User: I have a nanobody and a target, an Rrf2 family protein from Treponema, and I want to learn what makes the binder better. Both chains are numbered sequentially from their first residue.
Target sequence: MKISTRGKYALRFMFYMAEHGKDGFIALKDVSDYENISLKYLEQIAALLSKAGLLVSVRGPQGGYKLAKSPDRYTALDIIRVTEGDLSPVAETAGDGEKESDRIINEVLWKGLKTAVDDFLGSVTLEDLVNKSKTMEDFVYMI
Starting nanobody: EVQLVESGGGLVQAGGSLRLSCVASGITIGDNNMAWYRQPPGNERDWVATITAVFTYYADSVKGRFTVSRDNAKNTLYLQMNSLEPEDTATYYCWDRTNKIWGQGTLVTVSS
How does the starting design sit?

Model: Everything here about structure and binding is computed, not measured, so whether any of these designs really binds is unknown. In the model, the nanobody covers a mostly helical, highly charged surface. From CDR1, Asp31 forms salt bridges with the target's Lys69 and Arg73, Asn32 hydrogen-bonds to Arg73, and Asn33 hydrogen-bonds to the backbone of Gly122. In CDR2, Thr52, Val54, Phe55 and Tyr57 gather around the target's Asp78, while Ala53 touches Lys69. Framework residues Tyr37 and Trp47 rest against Asp119, and Lys63 pairs with Asp86. From CDR3, Arg97 forms a salt bridge with Asp119.

User: Start with CDR1. What does N33R do?

Model: Predicted binding is much weaker, so the starting design remains the running best. Asn33 makes a hydrogen bond to the backbone of the target's Gly122. With arginine there, the model no longer settles on a reliable placement. Arginine is also polar, so its greater size and its charge are the likelier problems.

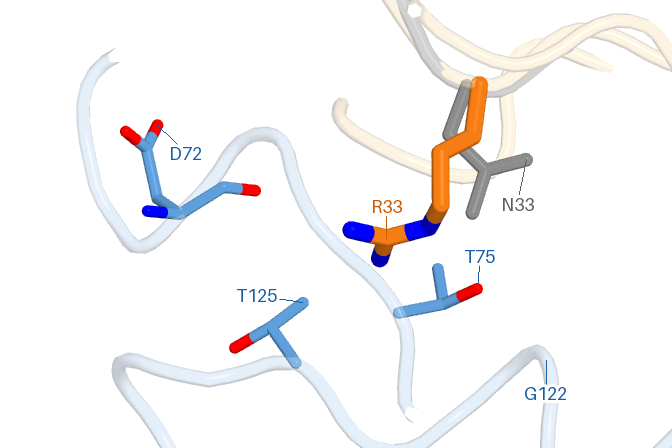
N33R in close-up, with the old side chain in gray, the new one in orange and the target's Asp72, Thr75, Gly122 and Thr125 in blue. These views use one predicted model apiece and draw its polar contacts as dashes; some don't hold up in repeat predictions, and the text doesn't count them.

User: And D31E, also in CDR1?

Model: Predicted binding is unchanged, and the mutation is not kept. Asp31 bridges both Lys69 and Arg73 of the target; Glu31 holds only Lys69. Nearby, the binder's Ala53 now touches Arg73 and Phe55 reaches Leu54. Keeping the negative charge probably preserves most of what matters here.

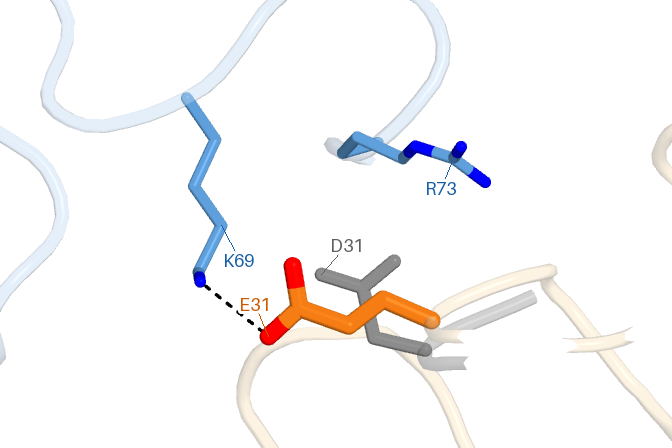
D31E in close-up, with the target's Lys69 and Arg73.

User: Ala53 in CDR2 sits by Lys69. What about A53D?

Model: This candidate fares far worse: predicted binding is much weaker, and Ala53 stays. Alanine makes a small contact with the target's Lys69. Once it is aspartate, the binder has no dependable position on the target. An acid near Lys69 might look attractive on charge alone, so the contacts do not explain this result.

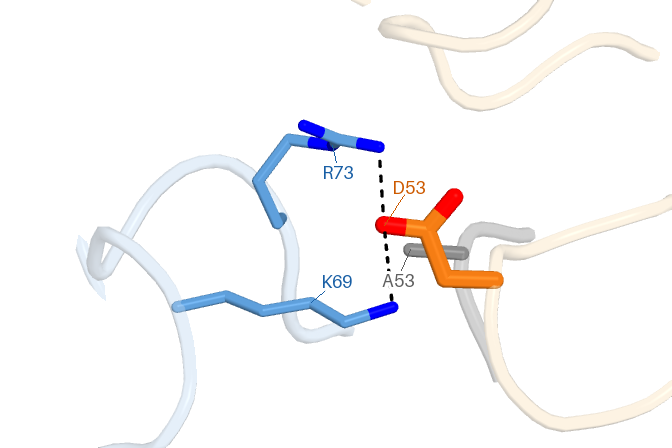
A53D in close-up, with the target's Lys69 and Arg73.

User: What if the charge is the opposite one, A53K?

Model: Predicted binding is again greatly reduced, and the running best does not change. The modest contact between Ala53 and Lys69 gives way to an interface the model cannot place with confidence. A likely reason is repulsion, since the new lysine would sit near the target's Lys69 and Arg73, both positive.

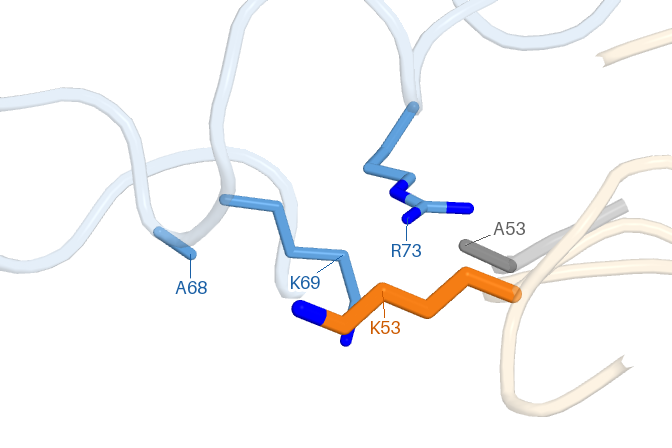
A53K laid onto the earlier design's pose, with the target's Ala68, Lys69 and Arg73.

User: Back to position 31. How does D31K do?

Model: Much weaker predicted binding, so Asp31 is retained. It supplies the salt bridges to the target's Lys69 and Arg73, and lysine reverses its charge. No trustworthy arrangement of the complex emerges. Like charges facing each other probably account for the loss, which fits with glutamate being tolerated at the same position.

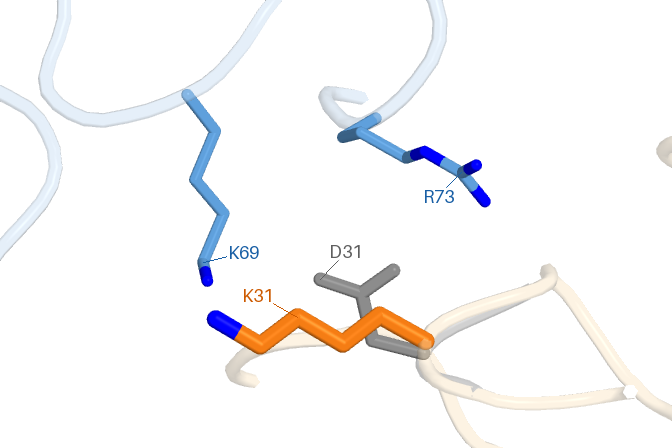
D31K laid onto the earlier design's pose, with the target's Lys69 and Arg73.

User: Next, the end of CDR2. What does A59V change?

Model: Predicted binding is unchanged, and alanine is kept. Ala59 only grazes the target's Thr115, whereas Val59 rests against it properly. At the same time, the neighboring Asp60 of the binder loses its contact with Lys111. The gain and the loss may roughly cancel.

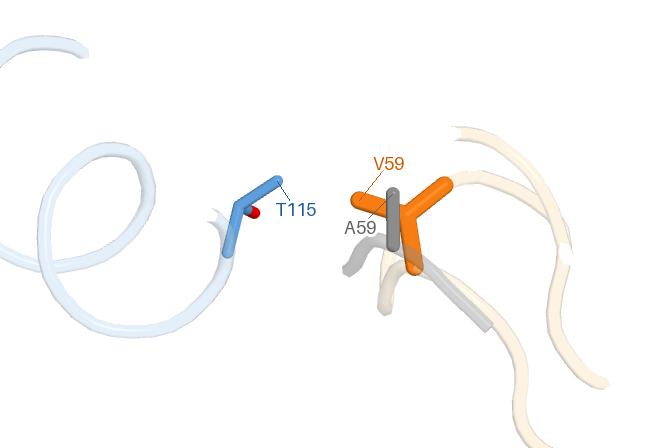
A59V in close-up, with the target's Thr115.

User: Position 33 again, this time with no side chain at all: N33G?

Model: Predicted binding is much weaker, and Asn33 stays in the running best. Glycine has nothing with which to replace asparagine's hydrogen bond to the backbone of Gly122 on the target, and the modelled complex loses its definition. The missing polar group is the probable cause.

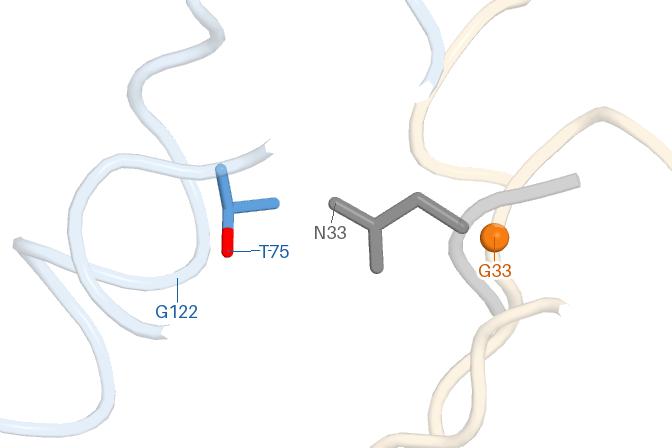
N33G laid onto the earlier design's pose, with the target's Thr75 and Gly122.

User: And a large aromatic there, N33F?

Model: That too leaves predicted binding much reduced, and the mutation is dropped. Phenylalanine cannot make the side-chain hydrogen bond that Asn33 offers the backbone of Gly122, and the prediction gives no firm binding mode. Taken with arginine and glycine, this suggests the spot wants a side chain that is both compact and polar.

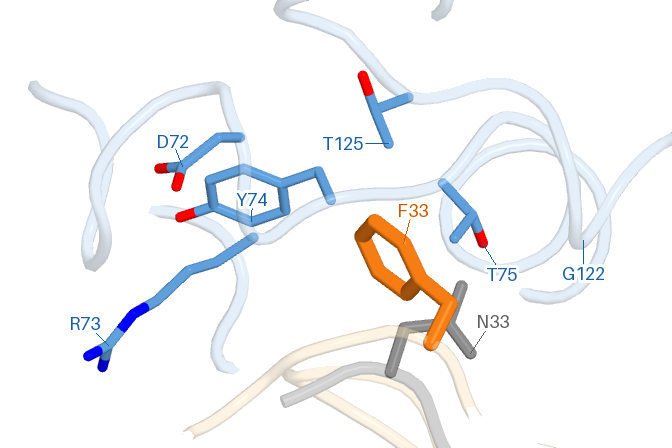
N33F in close-up, with the target's Asp72, Arg73, Tyr74, Thr75, Gly122 and Thr125.

User: Returning to position 59, what about A59L?

Model: Predicted binding is weaker, so Ala59 remains. Leu59 does rest against the target's Thr115, which alanine scarcely reaches, but Asp60 again gives up its contact with Lys111. Valine shows the same listed changes without the drop, so the contacts alone do not explain it; leucine's extra bulk may be a poor fit.

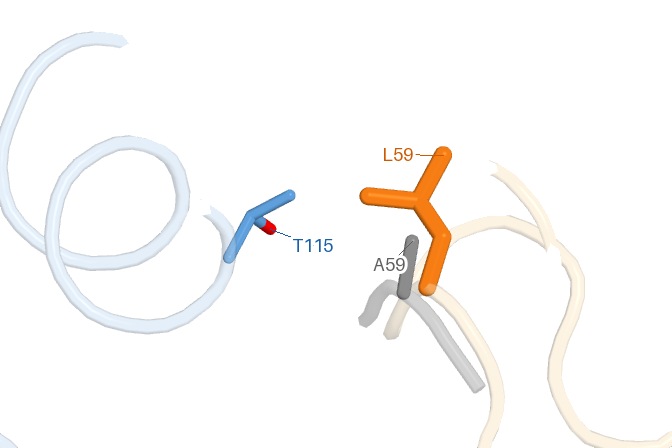
A59L in close-up, with the target's Thr115.

User: Then A59P?

Model: Predicted binding is improved, and A59P is carried forward in the new running best. Pro59 sits against the target's Thr115, while Asp60 loses its packing on both Lys111 and Lys114. Valine and leucine also gain the Thr115 contact without any benefit, so that contact cannot be the whole story, and the contacts leave proline's advantage unexplained.

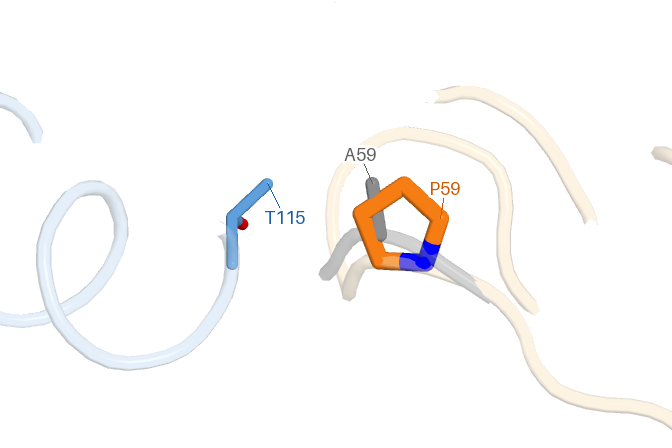
A59P in close-up, with the target's Thr115.

User: On top of A59P, what does T98N in CDR3 do?

Model: Predicted binding is stronger, and the running best now carries A59P/T98N. Thr98 hardly meets the target's Asp72 and Arg73. Asn98 hydrogen-bonds to the backbone of Asp72 and to Arg73. Asparagine's larger polar side chain plausibly turns a near miss into real contacts.

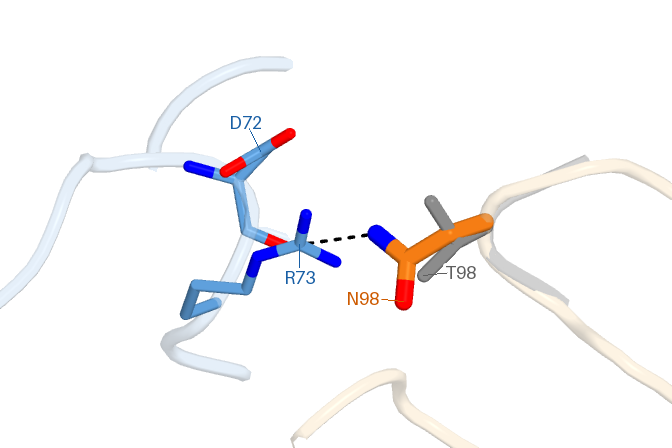
T98N in close-up, with the target's Asp72 and Arg73.

User: Its neighbor is Arg97. How does R97Y fare?

Model: Predicted binding is weaker, and Arg97 is kept. In the running best it forms a salt bridge with the target's Asp119, hydrogen-bonds to the backbone of Gly122 and packs there too. Tyr97 merely rests against Ser123, although the binder's Asp60 gains a salt bridge with Lys114. Losing the positive charge opposite Asp119 is the likely cost.

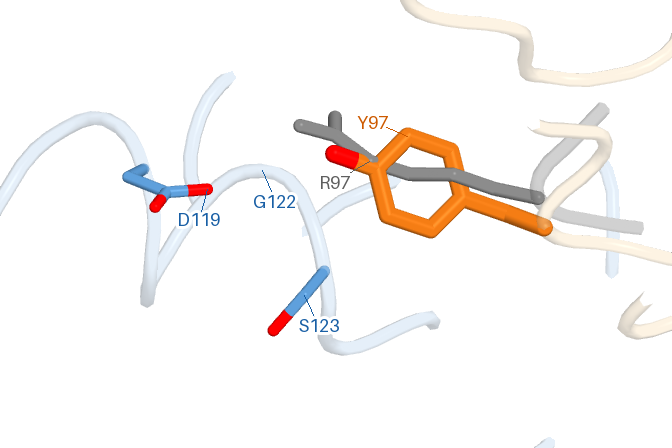
R97Y in close-up, with the target's Asp119, Gly122 and Ser123.

User: What about Y57A in the middle of CDR2?

Model: Predicted binding is much weaker, so Tyr57 stays. It packs on the target's Leu77 and Arg81 and hydrogen-bonds to Asp78, both side chain and backbone. Alanine can offer neither the ring nor the hydroxyl, and the docked arrangement becomes uncertain. Those losses probably explain the result.

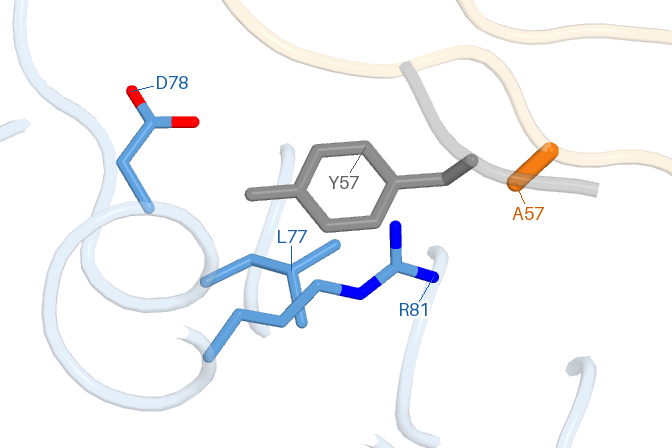
Y57A in close-up, with the target's Leu77, Asp78 and Arg81.

User: Position 53 once more, now as A53W?

Model: Predicted binding is much stronger, and the running best becomes A53W/A59P/T98N. Where Ala53 touched only Lys69, Trp53 spreads over the target's Gly53, Leu54, Ala68, Lys69, Arg73 and Tyr74, and hydrogen-bonds to the backbone of Arg73. Asp31 loses its salt bridge with Arg73 but keeps the one with Lys69. The broad, uncharged aromatic surface likely outweighs that loss.

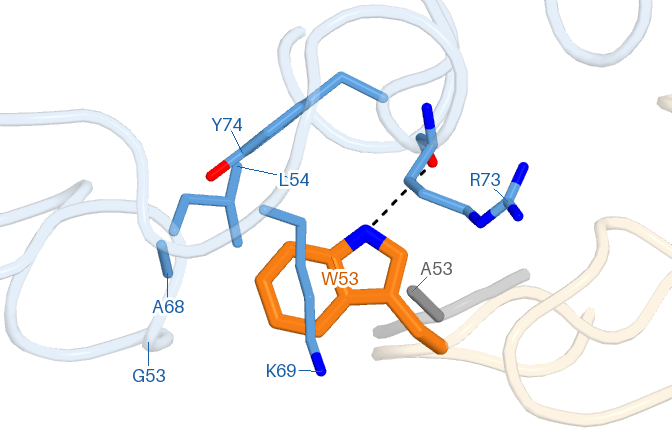
A53W in close-up, with the target's Gly53, Leu54, Ala68, Lys69, Arg73 and Tyr74.

User: And Y57R, on that background?

Model: Predicted binding is greatly reduced, and Tyr57 is retained. Arginine is long and polar, yet the model finds no convincing fit in place of tyrosine's contacts with Leu77, Asp78 and Arg81. The lost aromatic ring, and a new positive charge close to the target's Arg81, are plausible reasons.

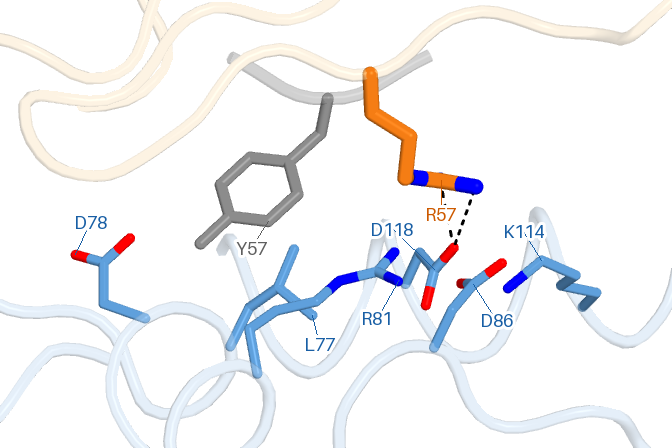
Y57R in close-up, with the target's Leu77, Asp78, Arg81, Asp86, Lys114 and Asp118.

User: Which design comes out on top?

Model: The best overall is the starting nanobody with A53W/A59P/T98N, and its predicted binding is much stronger than the start's.
Final nanobody: EVQLVESGGGLVQAGGSLRLSCVASGITIGDNNMAWYRQPPGNERDWVATITWVFTYYPDSVKGRFTVSRDNAKNTLYLQMNSLEPEDTATYYCWDRNNKIWGQGTLVTVSS

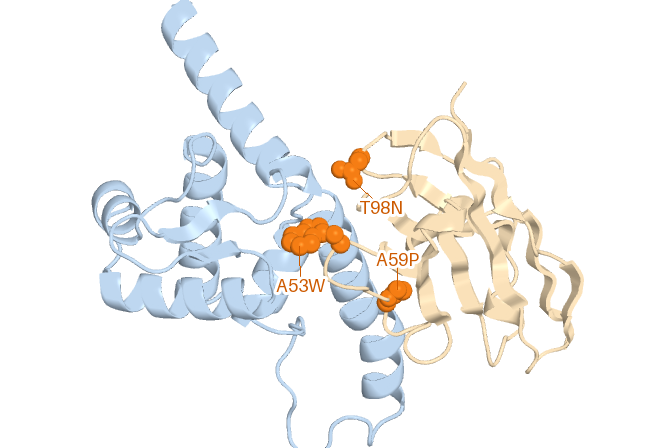
The whole final complex, with the target in pale blue, the binder in pale orange, and the side chains of Trp53, Pro59 and Asn98 as orange spheres.

User: So what does this target want from a binder?

Model: The predictions favor matching its charges and covering its exposed side chains. Position 31 needs a negative charge facing Lys69; lysine fails there. Position 33 favors asparagine, compact and polar, over arginine, glycine or phenylalanine. Position 53 rewards a broad aromatic, tryptophan, while either charge tried there is heavily penalized. Position 57 calls for tyrosine, whose ring and hydroxyl both engage the patch around Asp78; alanine and arginine do not substitute. Position 97 should stay arginine, opposite Asp119, and asparagine at 98 adds a hydrogen bond to the backbone of Asp72. At position 59 proline is preferred, valine is neutral and leucine is unfavorable, for reasons the contacts do not settle. Above all, avoid placing positive charge near Lys69 and Arg73, and avoid giving up the polar contacts at positions 33 and 57.